Biochemist: An arginine on a target loop forms a salt bridge with our antibody Fv. The target is a DUF6504 domain-containing protein from unclassified Bacillota, possibly just one domain: MSKRIGAHVRVIEAQSGAPAQFYWSNRWNRVAGIVDSWRESGEWWDGEEEKSYYLVSLASGGCYELCREAPGQWVLSRVLD

The starting Fv, numbered sequentially along each chain, is: VH: DVQLQESGPSLVKPSQTLSLTCSVTGDSIEDDPWSWIRKFPGNRLEYMGYVLSSEYLYYNPSLKSRISITRDTSKNQYYLDLNSVTTEDTATYYCANDPLDYWGQGTLVTVSA VL: DIVLTQSPATLSVTPGNSVSLSCRASQSVSNGLHWYQQKSHESPRLLIKAYNERASGIPSRFSGSGSGTDFTLSINSVETEDFGMYFCQQSFTSPLTFGGGTKLEIK

Folding the sequences together gives this model.
């Protein structure tokens, strides 16, 4: 089961730009693995830039879809499990 | 029950390095980012950066080449080094967790010849 | 950097009356706007996180509202212990930035 969230979250980025940790549920959550990643074009008529998506897993279980919408601006788009 | 305490010199001469220590009790610093903030005369607050590890850290671009934040998990301490200070670096320096809900008491550092 | 502009700079109030403090962001910060109180010789204390959520232990007379670029901290029936400085802070994008503060003082 997945839940759409759409909330802004703070993310600690690795040098590659991939998420290493994100702040959610009143704690920092360490990324154990990157399950998938992809990019999507933003809405050009609104001036939106390309968005980067990461499907990440935690050691505690569960998968999270994180989206970098702009430099330093992250959204938790979905929670799986 | 988390407590943070800043320590270090209260007076630093221009061009020297300002070095501060934050001692944390009641929680381990190992798994979370820990921050430094300063408050200038006139009540302006500036977020300086955080440290999680040597690979995962953030420095405010306004300080980029002058700032270093490091940690020692065996002592449960983290540190601020600010190089080449000027009188404009006179401020009260705070350590805090991220997302800034626990703060130390603050330490005033005056930069003066 | 996102600039947060707080108004008024000073607000004088008689205890028992209610006040509203304003924070305006130079661009949208979504719900990533937080409020702090700082009394003389004390560290900042988190009052409101995520624009409208009271932090643990904060009295219900404090409330936050707003959206995007315009945010308000409301204090119903101000008490004598409420006088001091109030700062807003955004966590939407790096660097994290603070407003210039509003001083709440006795009238």
């Amino acid at each position: 089961m997945s839940k759409r969230i759409g909330a802004h979250v703070r993310v600690i980025e690795a040098q590659s730009g991939a998420p290493a940790q994100f702040y959610w549920s009143n704690r920092w959550n360490r990324v154990a693995g990157i399950v998938d990643s992809w990019r999507e074009s933003g809405e050009w008529w609104d001036g939106e830039e390309e968005k980067s998506y990461y499907l990440v897993s935690l050691a505690s279980g569960g998968c999270y879809e994180l989206c970098r919408e702009a430099p330093g601006q992250w959204v938790l788009s979905r929670v799986l499990d | 029950d988390v407590q943070l305490q800043e320590s270090g010199p209260s007076l630093v001469k221009p061009s020297q390095t300002l070095s501060l220590t934050c001692s944390v009790t009641g929680d381990s610093i190992e798994d979370d980012p820990w921050s430094w903030i300063r408050k200038f005369p006139g009540n302006r607050l500036e977020y300086m950066g955080y440290v999680l590890s040597s690979e995962y850290l953030y420095y405010n671009p306004s300080l980029k080449s002058r700032i270093s934040i490091t940690r020692d998990t065996s002592k449960n301490q983290y540190y601020l080094d600010l190089n080449s200070v000027t009188t404009e670096d006179t401020a009260t320096y705070y350590c805090a967790n991220d997302p800034l809900d626990y703060w130390g008491q603050g330490t005033l550092v005056t930069v003066s010849a | 950097d996102i600039v947060l502009t707080q108004s008024p700079a000073t607000l004088s109030v008689t205890p028992g009356n209610s006040v509203s403090l304003s924070c305006r962001a130079s661009q949208s910060v979504s719900n990533g706007l937080h409020w702090y109180q700082q009394k003389s010789h004390e560290s900042p204390r988190l009052l409101i996180k995520a624009y409208n959520e009271r932090a643990s232990g904060i009295p219900s007379r404090f409330s936050g509202s707003g959206s995007g670029t315009d945010f308000t901290l409301s204090i119903n029936s101000v008490e004598t212990e409420d006088f001091g400085m109030y700062f807003c802070q955004q966590s939407f994008t790096s660097p994290l930035t603070f407003g210039g503060g509003t001083k709440l003082e006795i009238k």

Structural biologist: That is target R10, paired with heavy-chain D98. The heavy chain also covers target I12, Y23 and W28, while the light chain reaches H8, N26 and Q73. All structures and outcomes here are computed from modelled interfaces, not measured. Each round is compared with the template, the best design so far.

Biochemist: Light-chain S91, in CDR-L3, only grazes target H8 and R10. Quick sanity check on S91W: gain, loss, or wash?

Structural biologist: A predicted gain, giving a new template. Tryptophan lies against target R10 and Y23, probably filling space that serine leaves empty. Its broad ring suits both arginine and aromatic neighbours.

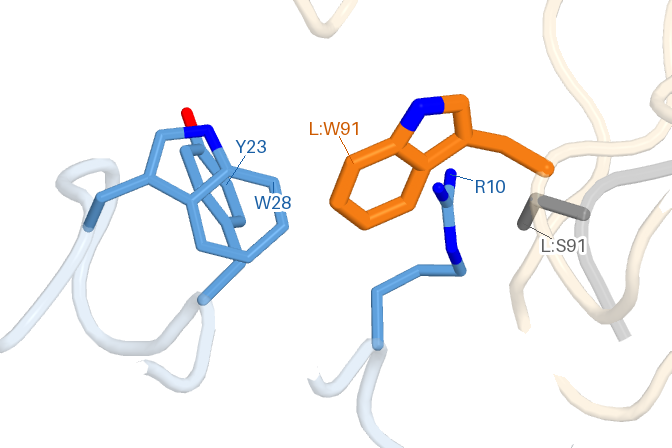
Light-chain S91W with target R10, Y23 and W28; the old side chain is gray, the new one orange and target residues blue. In every panel, a dashed line is a polar contact in that particular model; the text follows the consensus of the predictions, so the two can differ.

Biochemist: Light-chain L96 touches target R10. True or false: L96Y weakens binding.

Structural biologist: False; predicted binding barely shifts, so leucine stays. Tyrosine also touches R10. Elsewhere, hydrogen bonds to target Y23 and H8 appear, while one to G72 and light-chain W91's contact with Y23 disappear, perhaps an even trade.

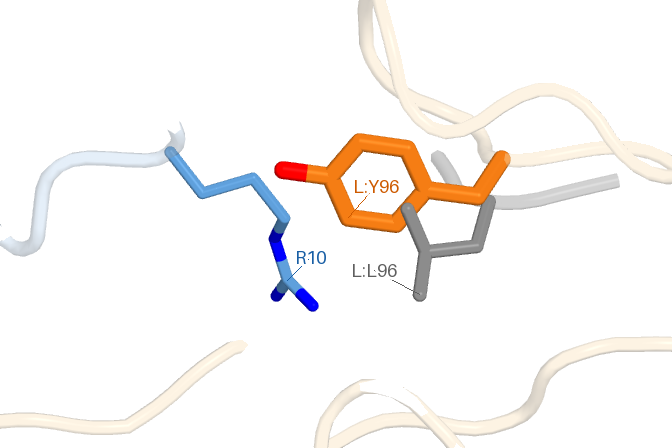
Light-chain L96Y with target R10.

Biochemist: Heavy-chain D32 meets target W28, light-chain W91 meets R10 and Y23, and light-chain T93 hydrogen-bonds to the G72 backbone. What happens with heavy-chain D32W plus light-chain W91A/T93H?

Structural biologist: Predicted binding gets far weaker, with no reliable pose. Losing the W91 ring may contribute, but the mutations can't be separated.

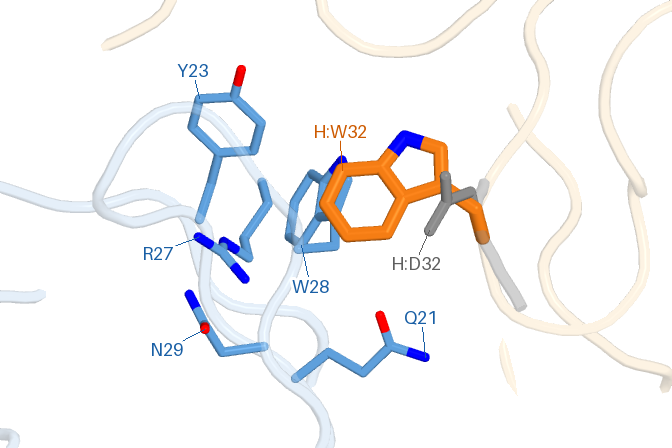
Heavy-chain D32W, laid onto the template's pose, with target Q21, Y23 and W28.

Biochemist: Heavy-chain P99, in CDR-H3, rests against target Y23. P99V: gain, loss, or wash?

Structural biologist: A large predicted loss, and the Fv has no dependable placement. Proline restricts the backbone, so in this template it may steady the loop carrying heavy-chain D98.

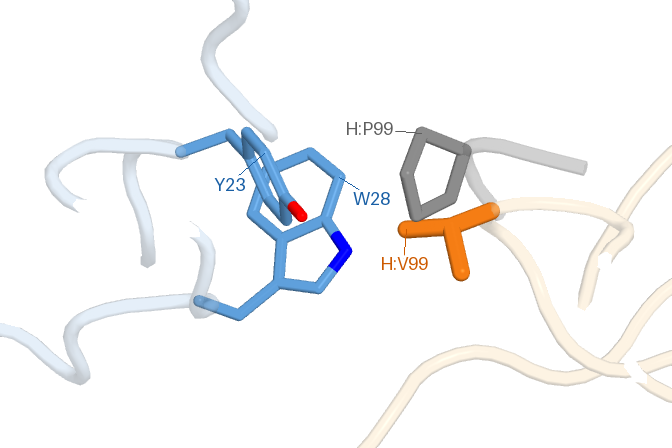
Heavy-chain P99V with target Y23 and W28.

Biochemist: Heavy-chain S54, in CDR-H2, makes no lasting target contact. True or false: S54D weakens binding.

Structural biologist: False; it is predicted to be about the same, and the template stands. Aspartate finds no partner either, which probably explains the indifference.

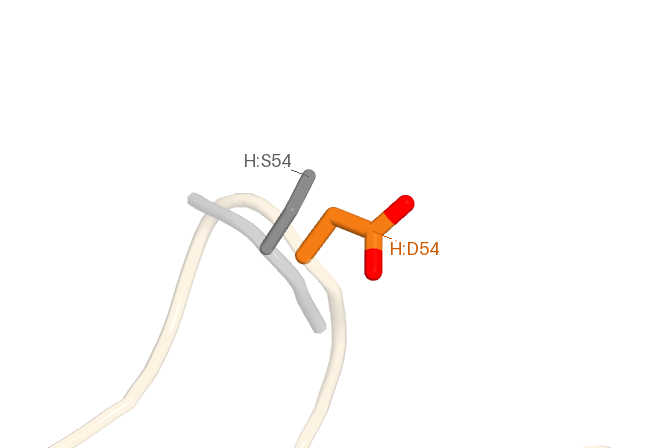
Heavy-chain S54D, with no target residue close enough to draw.

Biochemist: Light-chain F92 sits against target H8 and Q73. What if we go with F92E?

Structural biologist: Modelled binding gets weaker. Glutamate and light-chain S30 both hydrogen-bond to H8, but the Q73 contact goes, as does light-chain T93's bond to G72. The new bonds apparently can't replace the ring.

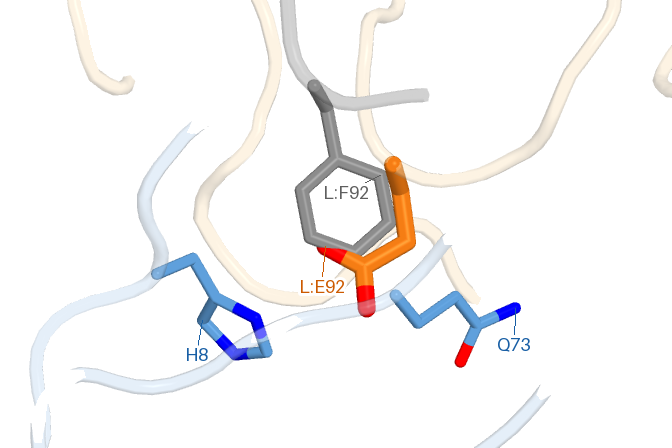
Light-chain F92E with target H8 and Q73.

Biochemist: And light-chain F92H, putting a different ring beside those residues: gain, loss, or wash?

Structural biologist: A predicted loss. Histidine keeps both contacts and hydrogen-bonds to target H8, but the G72 bond again disappears. Phenylalanine's larger, nonpolar face seems the better fit.

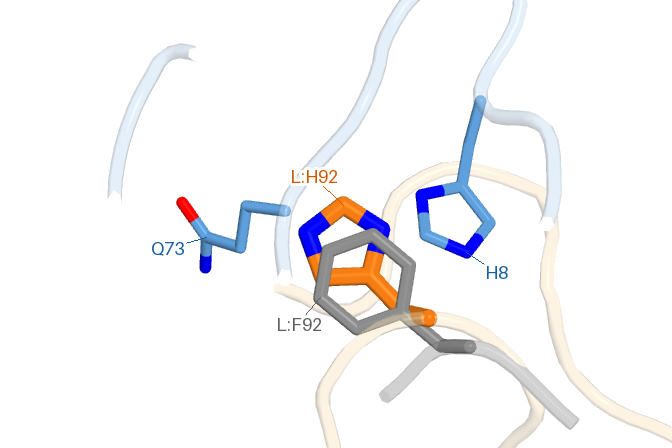
Light-chain F92H with target H8 and Q73.

Biochemist: Back to heavy-chain P99, against target Y23. True or false: P99M weakens binding.

Structural biologist: True, the prediction is far weaker, with no trustworthy pose. Methionine is nonpolar but flexible, so this template may again miss proline's constraint.

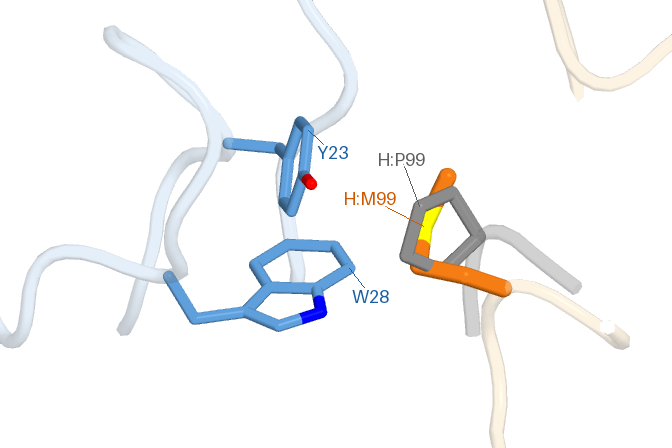
Heavy-chain P99M with target Y23 and W28.

Biochemist: Light-chain G32, in CDR-L1, lacks a steady contact, like heavy-chain S54, while heavy-chain P99 touches target Y23. What happens with heavy-chain S54D/P99V plus light-chain G32L?

Structural biologist: Predicted binding improves, and all three enter the template. Heavy-chain V99 touches Y23 and D54 stays unengaged. Light-chain L32 reaches target H8, and S30 hydrogen-bonds to it, although bonds to target W28 and N26 are lost. Since S54D alone is neutral and P99V alone harmful, leucine is a plausible contributor, but it isn't tested alone. Proline's importance evidently depends on context.

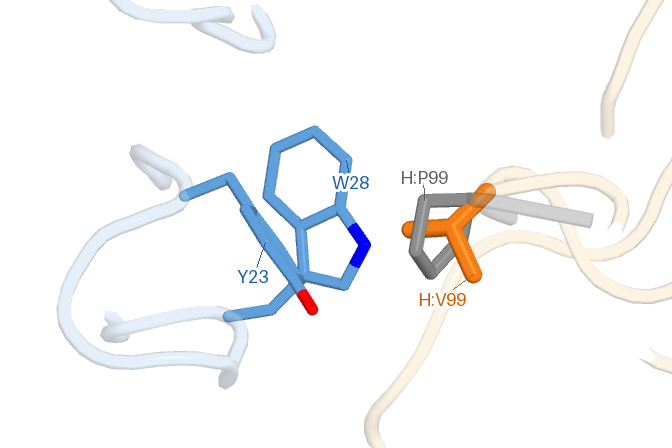
Heavy-chain P99V with target Y23 and W28.

Biochemist: Light-chain L32 now leans on target H8. Quick check on L32Y: gain, loss, or wash?

Structural biologist: A large predicted loss. Tyrosine still touches H8 and hydrogen-bonds to the target backbone at H8 and V9, but light-chain S30 loses its H8 bond. The longer side chain may fit awkwardly, though the contacts hardly explain so steep a drop.

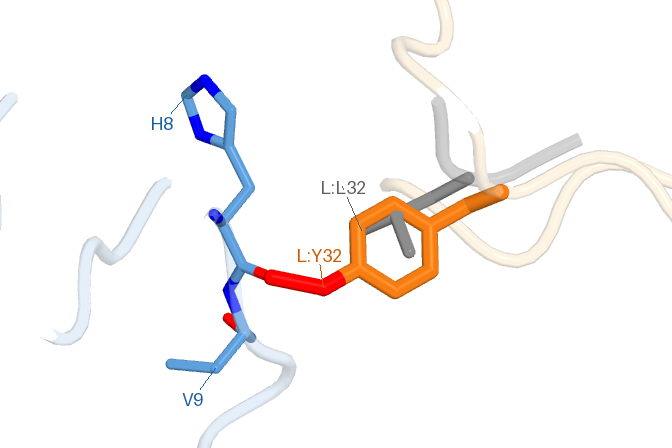
Light-chain L32Y with target H8 and V9.

Biochemist: Light-chain F92 still meets target H8 and Q73. True or false: F92K weakens binding.

Structural biologist: True, it is predicted to be much weaker, and no convincing pose emerges. Like glutamate and histidine, lysine probably lacks the broad nonpolar surface this spot favors.

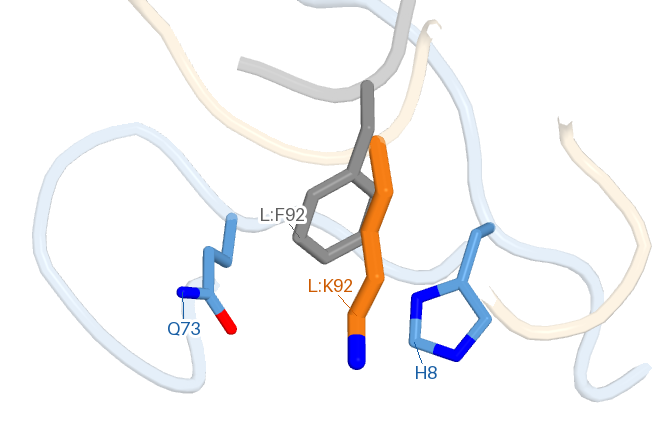
Light-chain F92K with target H8 and Q73.

Biochemist: Heavy-chain L52 contacts target I12 and Q21. Light-chain W91 spans R10, Y23 and W28, and light-chain L96 brushes R10. What happens with heavy-chain L52S plus light-chain W91Q/L96Y?

Structural biologist: Predicted binding weakens. Serine hydrogen-bonds to target Q21, and glutamine and tyrosine to R10, but these positions no longer cover I12, Y23 or W28. Lost packing may outweigh the polar gains, though no single mutation can be blamed.

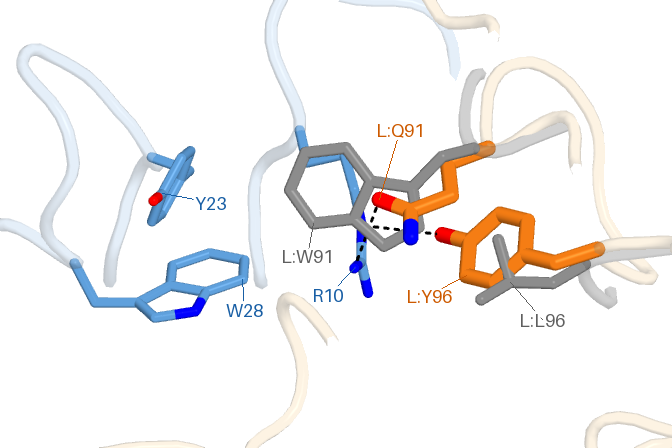
Light-chain W91Q/L96Y with target R10, Y23 and W28.

Biochemist: Light-chain K49, in the framework, only skims target N26. K49T: gain, loss, or wash?

Structural biologist: A large predicted loss, leaving the pose uncertain. So faint a contact doesn't explain it. Lysine hydrogen-bonds to N26 in some other models, so its reach may matter.

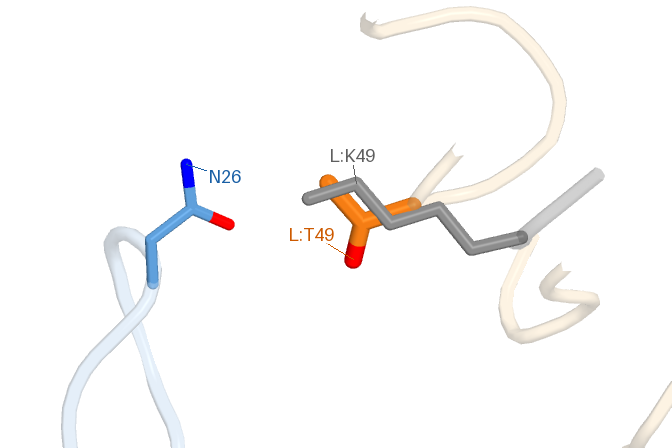
Light-chain K49T with target N26.

Biochemist: Heavy-chain Y56, in CDR-H2, lies over target I12, A14 and A20. True or false: Y56L weakens binding.

Structural biologist: False, predicted binding strengthens, and this becomes the template. Leucine keeps I12 and A20, and light-chain K49 regains its bond to target N26. A compact aliphatic side chain may suit this nonpolar patch better.

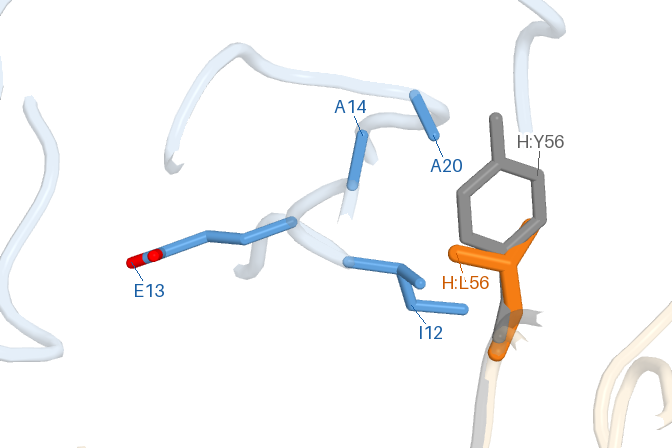
Heavy-chain Y56L with target I12, E13, A14 and A20.

Biochemist: Light-chain S30 touches and hydrogen-bonds to target H8. What happens if we go with S30G?

Structural biologist: Modelled binding improves, so glycine joins the template. It scarcely reaches H8, but light-chain Q27 now hydrogen-bonds to target Q73, and light-chain L32 meets V9. Heavy-chain L56 gains target A14, while it and L52 leave I12. Glycine may let CDR-L1 settle differently.

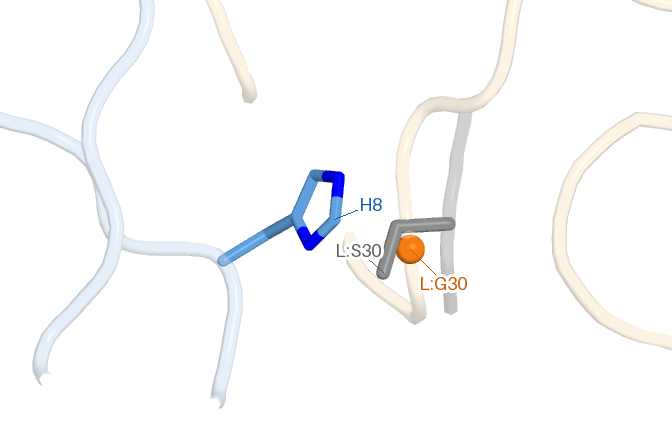
Light-chain S30G with target H8.

Biochemist: Light-chain W91 lies against target R10, Y23 and W28. W91D: gain, loss, or wash?

Structural biologist: A large predicted loss. Aspartate forms a salt bridge with R10 but abandons Y23 and W28, and other light-chain contacts with target V9, Q73 and W74 go. Charge pairing seems a poor substitute for the ring's packing.

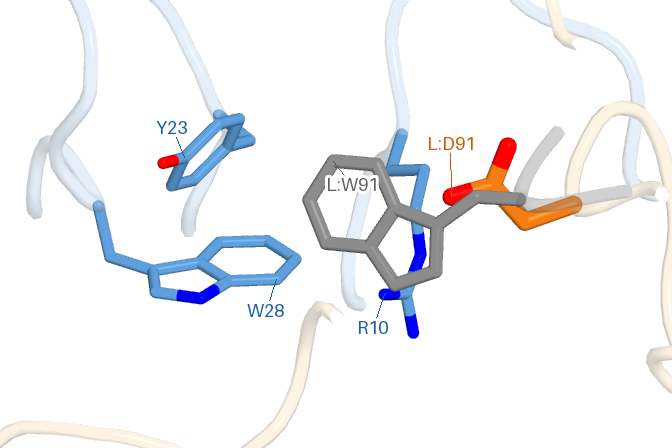
Light-chain W91D with target R10, Y23 and W28.

Biochemist: Which design comes out best?

Structural biologist: The one carrying heavy-chain S54D/Y56L/P99V and light-chain S30G/G32L/S91W. It is predicted to bind far better than the start, with a confidently modelled interface: VH: DVQLQESGPSLVKPSQTLSLTCSVTGDSIEDDPWSWIRKFPGNRLEYMGYVLSDELLYYNPSLKSRISITRDTSKNQYYLDLNSVTTEDTATYYCANDVLDYWGQGTLVTVSA VL: DIVLTQSPATLSVTPGNSVSLSCRASQSVGNLLHWYQQKSHESPRLLIKAYNERASGIPSRFSGSGSGTDFTLSINSVETEDFGMYFCQQWFTSPLTFGGGTKLEIK

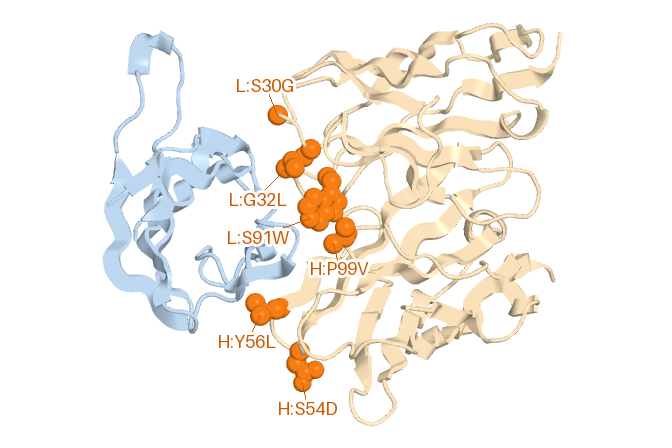
The final complex, with the target pale blue, the binder pale orange and side chains that differ from the start as orange spheres.

Biochemist: So what does this target want from a binder?

Structural biologist: The predictions favor tryptophan at light-chain 91, across target R10, Y23 and W28, with heavy-chain D98 supplying R10's salt bridge. Along the target's H8 side, they favor light-chain phenylalanine at 92, leucine at 32 and glycine at 30. Light-chain K49 is worth keeping near target N26, and leucine suits heavy-chain 56 beside target A14 and A20.

They argue against charged or polar replacements for the rings at light-chain 91 and 92, tyrosine at light-chain 32, and changing heavy-chain P99 alone. Extra hydrogen bonds or a salt bridge do not guarantee better predicted binding here; well-fitted nonpolar surface appears to count for more.